Sequence changes in a minibinder against bacterial gamma-butyrobetaine dioxygenase

The binder covered a patch of the target where neighbouring strands and their loops presented hydrophobic and aromatic side chains, bordered by charged ones. All structures and outcomes here were computed, and none came from a binding measurement.

Target sequence: MITPSGTESPVRPSAIKKIGAAEIQILWSDGHLSTYRASYLRRHCRCALCVDELTGRPRLVPETIPEDLTILSVELVGQYALHFQWSDGHSTGIYPFAQLRALCPCEHCANALREDRSKGPRDAAARE

Starting binder, a 90-residue helical design: SRLRRRMVRLRRRLRRRLRGASREEMRRIFREGRREIRRIVREARSSARERIIVRREIYRFIDLLFRELGEGPVVLNFAEELHMLARELQ

Computed backbone of the complex, before any changes:
Amino acid sequence: MITPSGTESPVRPSAIKKIGAAEIQILWSDGHLSTYRASYLRRHCRCALCVDELTGRPRLVPETIPEDLTILSVELVGQYALHFQWSDGHSTGIYPFAQLRALCPCEHCANALREDRSKGPRDAAARE
Amino acid sequence: SRLRRRMVRLRRRLRRRLRGASREEMRRIFREGRREIRRIVREARSSARERIIVRREIYRFIDLLFRELGEGPVVLNFAEELHMLARELQ
């Protein structure tokens, strides 16, 4: 996978704030502001219960995650990740900052992802 | 401290073995590392000073893993297990 030229830099949170029980907001060092719903992040969990660690295939069925999921707690893991306690009892899995930044759901970031994916179906089939 | 030195030596040994390792090899290496770190954590519990020192070394190791090996599922799972061990020292 080729990343965009000259745009990659390590991003770090400048601020992290829970917005009510079901959202978390991160201000990034690049100035970008990301707001994530708990259910959205939970559906992207990459722990061993949610993703087969050897094959990378999903185990999580996203439709089982309730839309009203809440964040019971959030804490830093070293200098590179967050760990969440979710209201569904799930507490495995950590989210590196690079993953969180890439998952930003805002319209700008979502449009950039869609442009990549418009070419990605052939890339997905060729990933073998 | 003796526990600090054990952590540093373990971290160095694991880093060497992880070079070029497949996902399956990393999983085995991480299982061995986890067992040794669990023993170190148990020894550290009785001393407030050792708890702080070992906890700090665990987080240094997690940061190193992400920097050197990336954020694939095998690495993430090990990092989470180390995080839980570090929490036992709080």

The binder's third helix lay along target Val77 to Ala81, its fourth ran from target Arg46 and Glu53 across Ile94 to Glu75, and its second reached target Glu53 and Leu54. Each mutant was compared with the parent sequence, the best design up to that point, and its changes were carried forward only if it became the new parent. All changes were in the binder.

The first mutant was E71K, in the loop between the third and fourth helices. Glu71 had rested on target Pro96 and hydrogen-bonded through its backbone to target Arg46. Predicted affinity was lower. Lysine kept both contacts, but binder Arg27 and Leu76 slipped away from target Glu53 and Arg46, respectively. A positive charge near Arg46 may have been unfavourable.

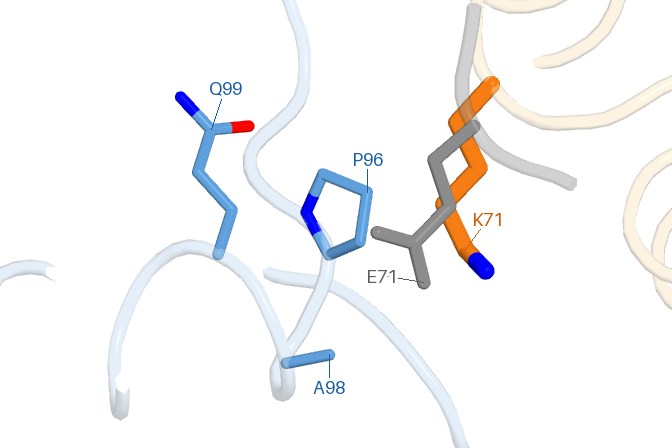
E71K near target Pro96, Ala98 and Gln99, with the old side chain in gray, the new one in orange and target residues in blue. In every panel, a dashed line is a polar contact in that particular model; the discussion ignores those that don't recur across predictions.

E68R, E71Y and N77R came together. Glu68 had no lasting target contact, Glu71 sat on target Pro96, and Asn77 hydrogen-bonded to target Glu53. This mutant outperformed the parent sequence in silico and replaced it. Tyr71 gave up the backbone bond but stayed on Pro96, while Arg77 lay against target Ala48 and formed a salt bridge with Glu53. Arg68 remained off the interface. Aromatic rings pair well with proline, though no single change could be credited.

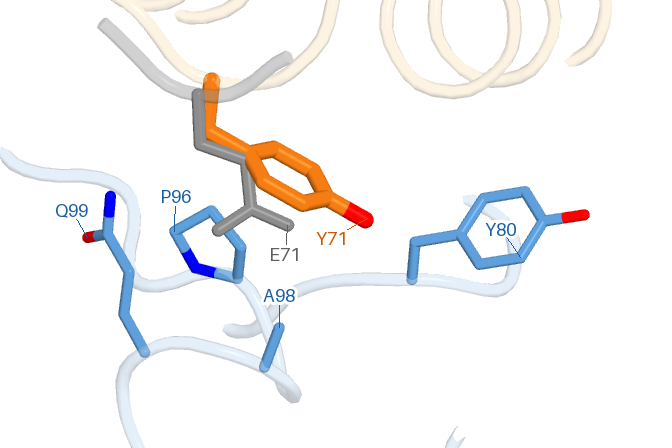
E71Y with target Tyr80, Pro96, Ala98 and Gln99.

R23Q, R27E and L76I altered Arg23, which hydrogen-bonded to the backbone of target Glu53 and Leu54; Arg27, which formed a salt bridge with Glu53; and Leu76, which touched target Pro96. The mutant was expected to be a weaker binder. Ile76 still met Pro96, but Gln23 only grazed Glu53, and Glu27 put a negative charge beside it. Trading attraction for repulsion was a likely cause.

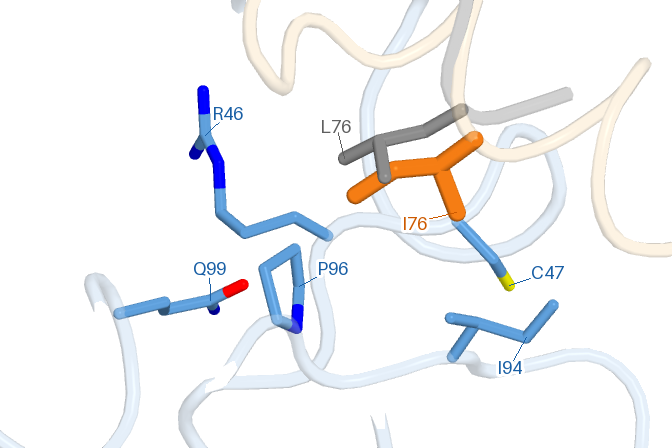
L76I among target Arg46, Cys47, Ile94, Pro96 and Gln99.

L76E was tried alone, again replacing the leucine against target Pro96. By the model, it was less likely to bind. Glu76 kept that contact and gained a salt bridge with target Arg46, while binder Tyr59 lost touch with target Gly78. The ion pair may not have repaid the cost of stripping water from a carboxylate in a partly hydrophobic spot.

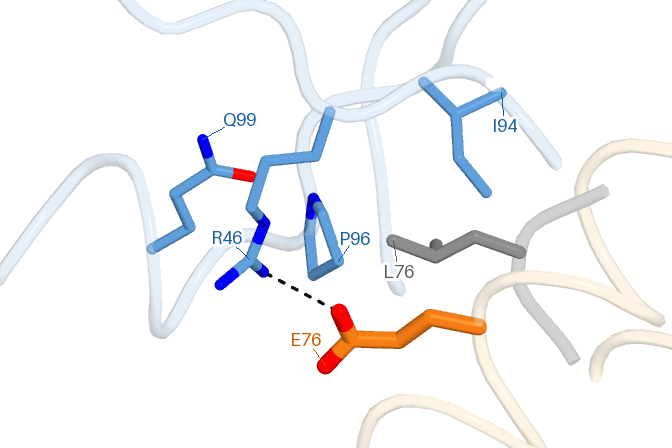
L76E with target Arg46, Ile94, Pro96 and Gln99.

The next mutant combined E24D, Y59D and D63G. Glu24 had brushed target Leu54, Tyr59 had covered target Val77 and Gly78, and Asp63 had fitted along target Gly78 to Tyr80, hydrogen-bonding to the Gln79 backbone. Predicted affinity was far lower. Asp24 made no lasting contact, Asp59 bonded to the Gly78 backbone but left Val77, and Gly63 hardly reached the target. Lost surface and the lost bond to Gln79 probably both counted, and glycine also tends to loosen a helix.

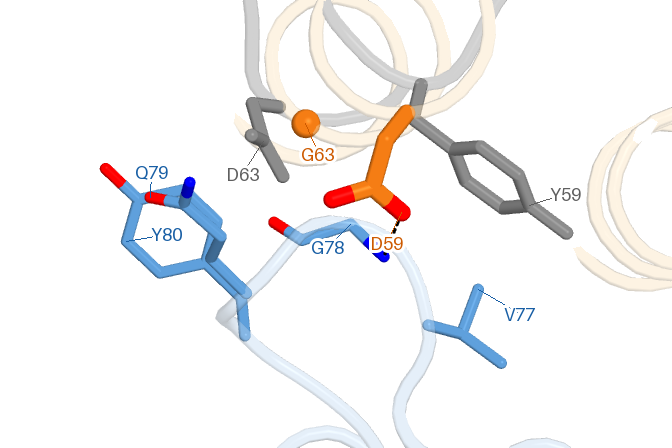
D63G and Y59D opposite target Val77, Gly78, Gln79 and Tyr80.

F66I, R68Y and R87Y replaced Phe66, which leaned on target Tyr80; Arg68, which had no regular partner; and Arg87, which was paired with target Glu75. The mutant underperformed badly in silico. The model could not place it with confidence, so its contacts were unknown. Removing an aromatic contact and a salt bridge together was a plausible explanation.

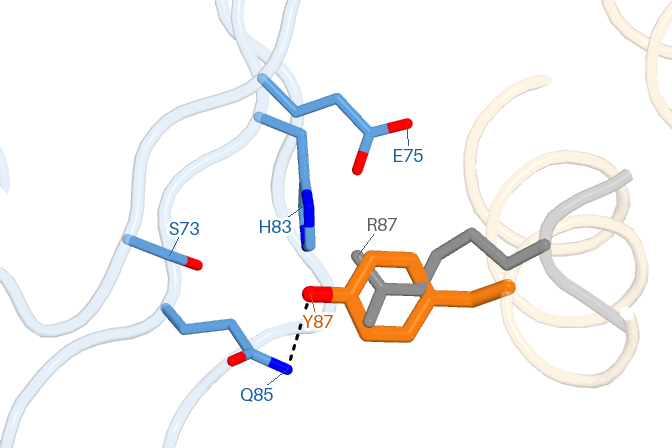
R87Y near target Ser73, Glu75, His83 and Gln85.

R27M and R77E changed the arginines that formed salt bridges with target Glu53, of which Arg77 also touched target Ala48. A weaker binder was expected. Met27 made only a glancing contact with Glu53, and Glu77 stayed on Ala48 but brought its negative charge close to Glu53. As with R27E, an acid seemed ill suited to this region.

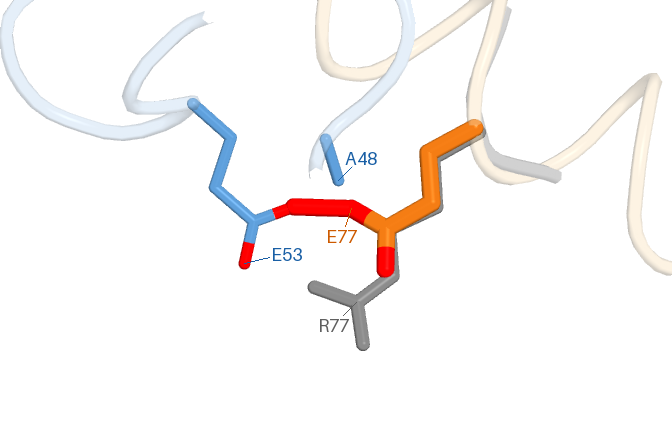
R77E beside target Ala48 and Glu53.

In the mutant with R67F and P73H, the outgoing Arg67 had lain against target Tyr80, and Pro73 against target Glu53. The model rated it less likely to bind. Phe67 left Tyr80 for Ile2, near the target's N-terminus, while His73 stayed on Glu53. That terminal segment may have been a poor substitute for the tyrosine ring.

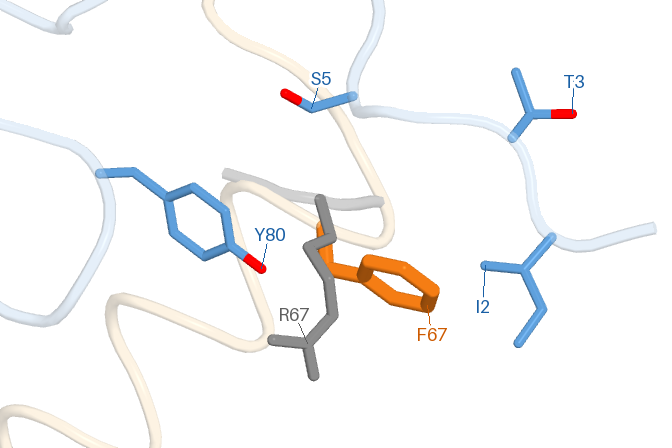
R67F with target Ile2, Thr3, Ser5 and Tyr80.

R68I and Y71V exchanged Arg68, still off the interface, and Tyr71, which rested on target Pro96. Predicted affinity was much lower. Ile68 found no partner and Val71 still touched Pro96. Elsewhere, binder Arg27 lost its salt bridge to target Glu53, and binder His83 gained a hydrogen bond to target His83. Valine probably covered the proline less well, but the contacts did not fully explain so large a drop.

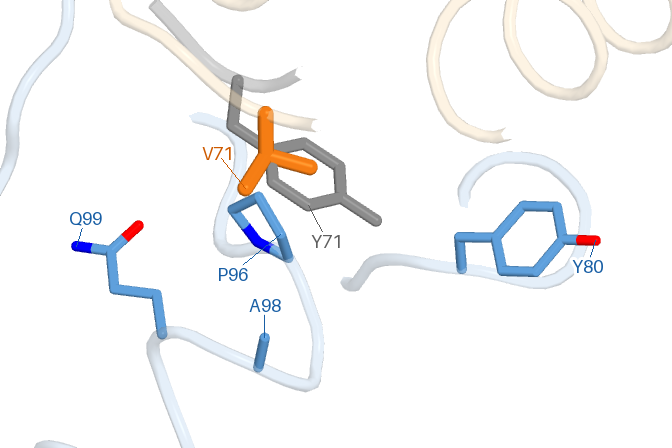
Y71V near target Tyr80, Pro96, Ala98 and Gln99.

P73L was a single change at the start of the fourth helix, where proline had touched only target Glu53. It was expected to be a stronger binder and became the parent sequence. Leu73 reached target Arg46 and Val51 as well as Glu53. Binder Arg77 traded its salt bridge for hydrogen bonds to the backbone of Arg46 and Val51. Leucine likely filled a space between the valine and the aliphatic stems of the charged residues.

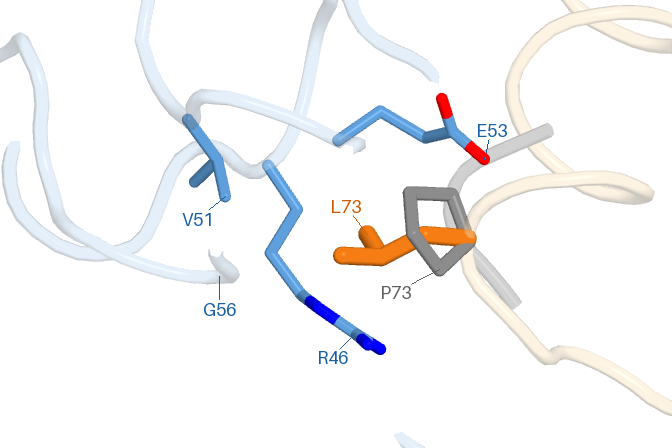
P73L among target Arg46, Val51, Glu53 and Gly56.

R67L and E80A followed. Arg67 had been against target Tyr80, and binder Glu80 against target Cys47 and Ile94. The mutant outperformed its parent in silico, and both changes were carried forward. Leu67 kept the Tyr80 contact, Ala80 kept Ile94, and binder Arg77 returned from its backbone bonds to the salt bridge with target Glu53. Removing charge from these largely nonpolar contacts may have helped, though the two changes were not separated.

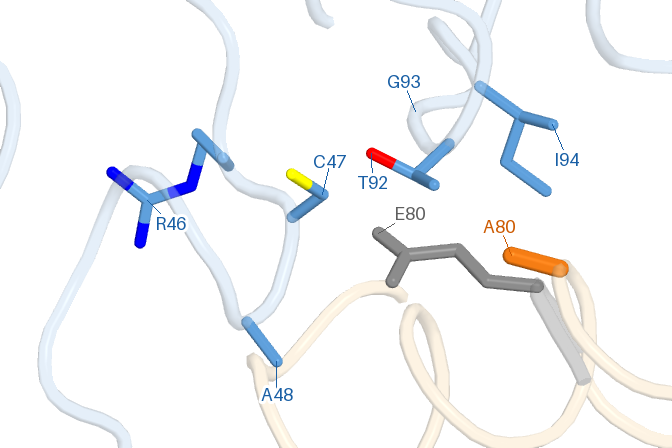
E80A facing target Arg46, Cys47, Ala48, Thr92, Gly93 and Ile94.

V74A shortened a valine that touched target Glu53. Predicted affinity was about the same, and the parent sequence stayed. Ala74 scarcely reached Glu53, while binder Arg27 picked up target Leu54. The valine contact seemed to contribute little.

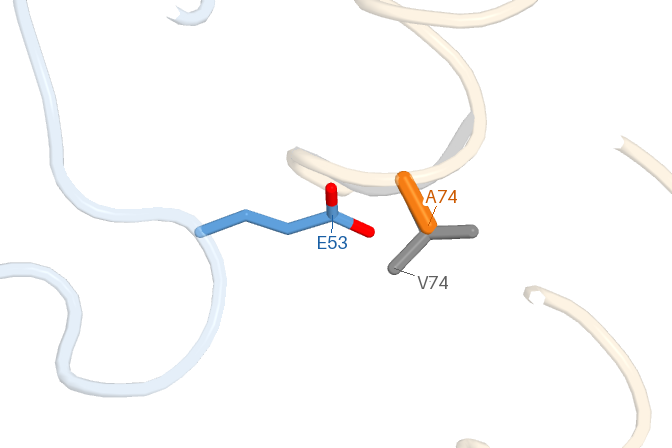
V74A next to target Glu53.

Y59A, D63A and F66E all fell on the third helix. Tyr59 had covered target Val77 and Gly78, Asp63 had hydrogen-bonded to both the backbone and side chain of target Gln79, and Phe66 had met target Tyr80. By the model, this mutant was far less likely to bind. It sat in a different pose, with both alanines off the target and Glu66 hydrogen-bonded to Tyr80. These residues together appeared to set the binder's position.

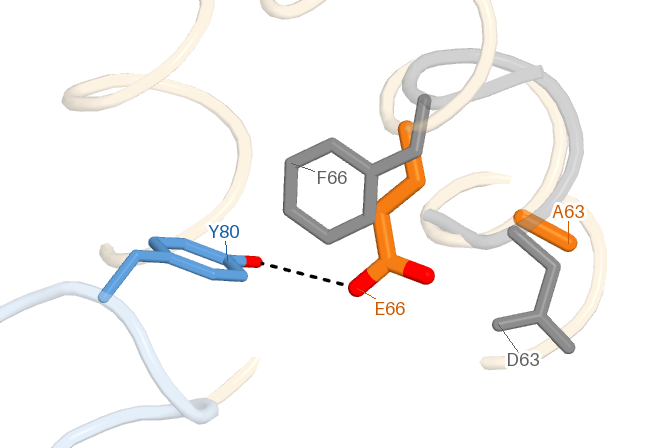
D63A and F66E near target Tyr80, with the old binder laid onto the new pose.

R27L, F66I and V74H replaced Arg27 and Val74, both at target Glu53, and Phe66 at target Tyr80. The result was expected to be a much weaker binder. Leu27 lost the salt bridge and fell out of contact, whereas Ile66 still touched Tyr80 and His74 touched Glu53. The missing charge and the smaller, branched side chain at position 66 were the likeliest causes.

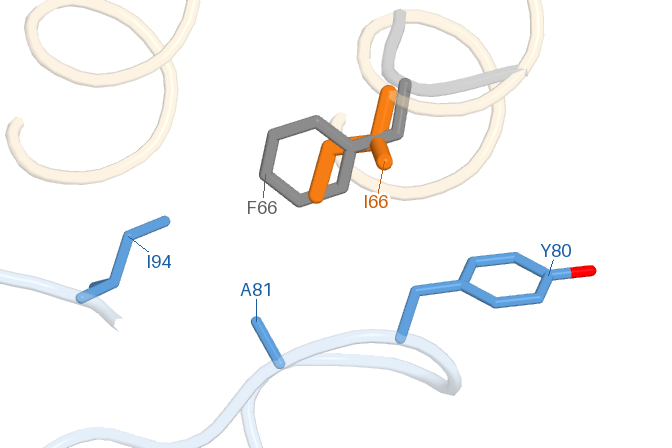
F66I with target Tyr80, Ala81 and Ile94.

L73Y, V74R and H83L were made together. Leu73 had nestled among target Arg46, Val51 and Glu53, with Val74 also on Glu53. Binder His83 had lain on target Val77 and hydrogen-bonded to target Glu75 and His83. The mutant underperformed by a wide margin in silico. Tyr73 extended to target Gly56, Arg74 only skimmed Glu53 and target Leu54, and binder Arg27 lost its salt bridge. Leu83 gained target Ile94 but could form neither hydrogen bond, which may have mattered most, although tyrosine could also have crowded its site.

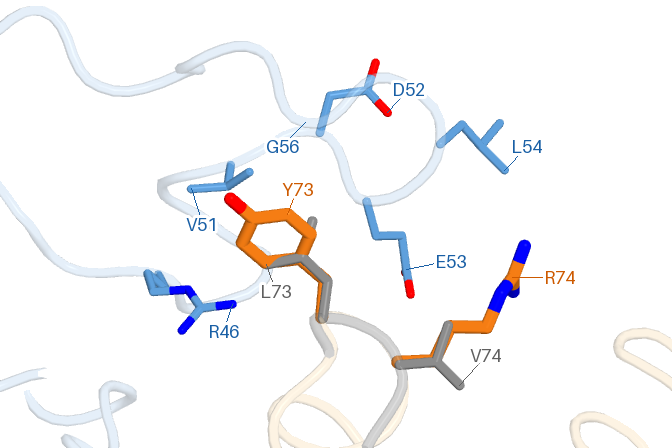
L73Y and V74R near target Arg46, Val51, Asp52, Glu53, Leu54 and Gly56.

V74H was then tried by itself, replacing the valine on target Glu53. It was about as likely to bind, by the model, and was not adopted. His74 touched Glu53 only lightly. This suggested that the earlier large loss with V74H came mainly from R27L, F66I or both.

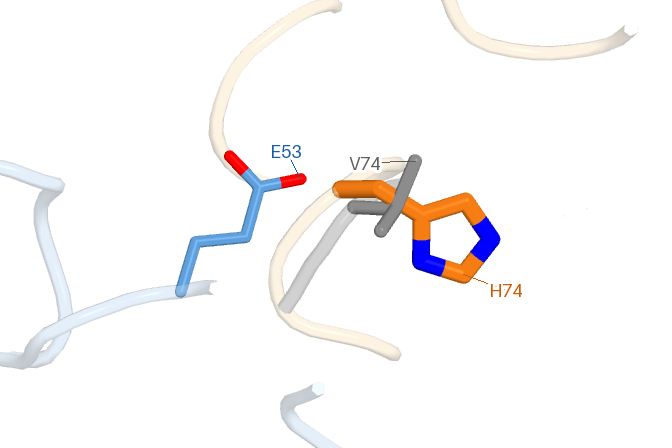
V74H next to target Glu53.

D63P and H83Q changed Asp63, hydrogen-bonded to target Gln79, and binder His83, hydrogen-bonded to target Glu75 and His83. Predicted affinity fell sharply. No reliable placement emerged, so new contacts could not be read. Proline in mid-helix probably distorted the backbone as well as removing the aspartate's bonds, and the part played by glutamine remained unknown.

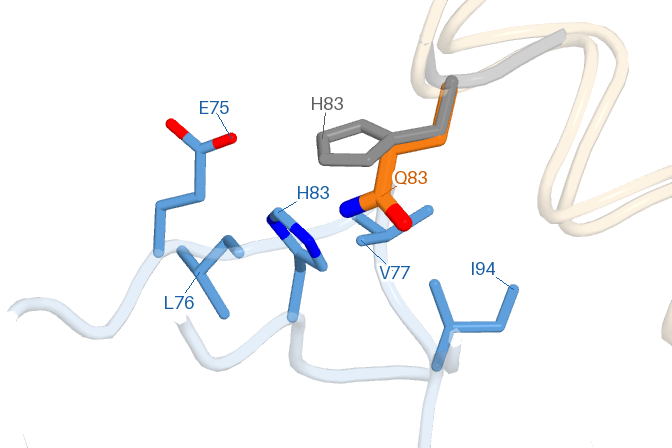
H83Q near target Glu75, Leu76, Val77, His83 and Ile94, with the mutant laid onto the earlier design's pose.

R77A removed the arginine that lay on target Ala48 and paired with target Glu53. It performed on a par with the parent sequence in silico, so arginine was kept. Ala77 was only just in reach of either residue, while binder Glu24 and Arg27 gained contact with target Leu54. This salt bridge seemed dispensable, perhaps because Arg27 also served Glu53.

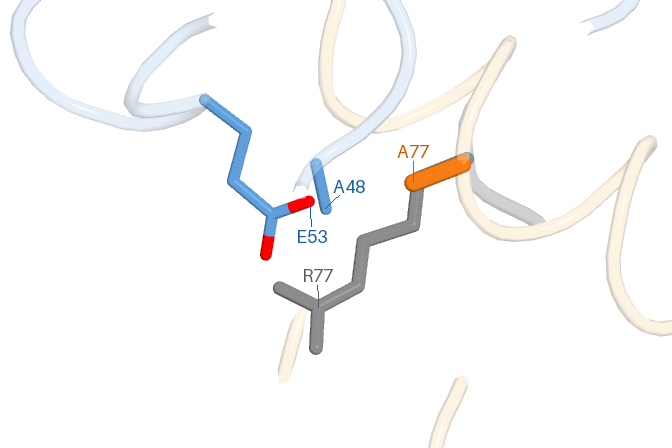
R77A beside target Ala48 and Glu53.

V74K and A80M lengthened Val74, on target Glu53, and Ala80, on target Ile94. The mutant was expected to be neither a stronger nor a weaker binder, and the parent stood. Lys74 formed a salt bridge with Glu53 as binder Arg27 lost its own. Met80 added target His83 and Thr92, while binder Met84 and Arg87 lost contact with that histidine. The new contacts apparently just replaced old ones.

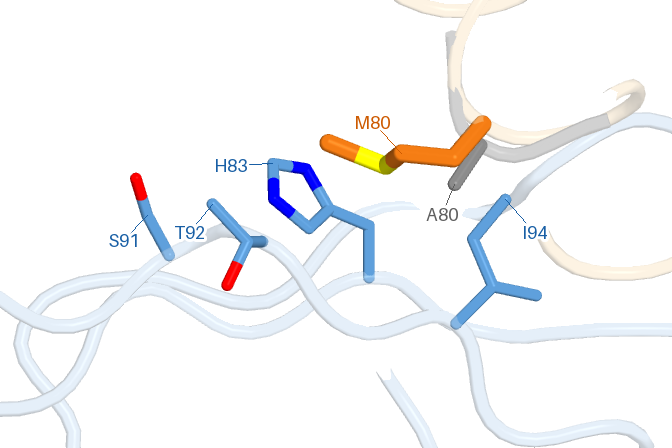
A80M with target His83, Ser91, Thr92 and Ile94.

The best design overall carried R67L, E68R, E71Y, P73L, N77R and E80A. Its predicted affinity was far higher than that of the starting binder, and its interface was modelled with confidence.

Final sequence: SRLRRRMVRLRRRLRRRLRGASREEMRRIFREGRREIRRIVREARSSARERIIVRREIYRFIDLLFLRLGYGLVVLRFAAELHMLARELQ

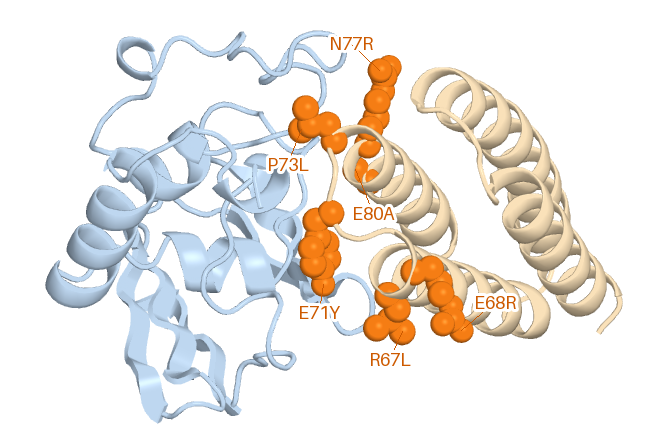
The whole final complex, with the target in pale blue, the binder in pale orange and side chains that differ from the start as orange spheres.

The predictions favoured a third helix with aromatic Tyr59 over target Val77 and Gly78, Asp63 hydrogen-bonding to target Gln79, and Phe66 and Leu67 against target Tyr80. They favoured tyrosine at binder position 71 and leucine at 76 around target Pro96, leucine at 73 between target Arg46, Val51 and Glu53, and a nonpolar residue at 80 over target Ile94. The target's acids were best met by hydrogen-bond donors and positive charges, with binder His83 and Arg87 at Glu75 and Arg27 at Glu53. Binder position 74 tolerated varied side chains, and 77 tolerated alanine.

The predictions argued against acids beside target Glu53, glutamate at binder position 76, lysine at 71, and shrinking the third helix's contact residues or breaking that helix with glycine or proline. Much of this evidence came from combined changes, so the case for leucine at 73 and against E71K and L76E was the most direct.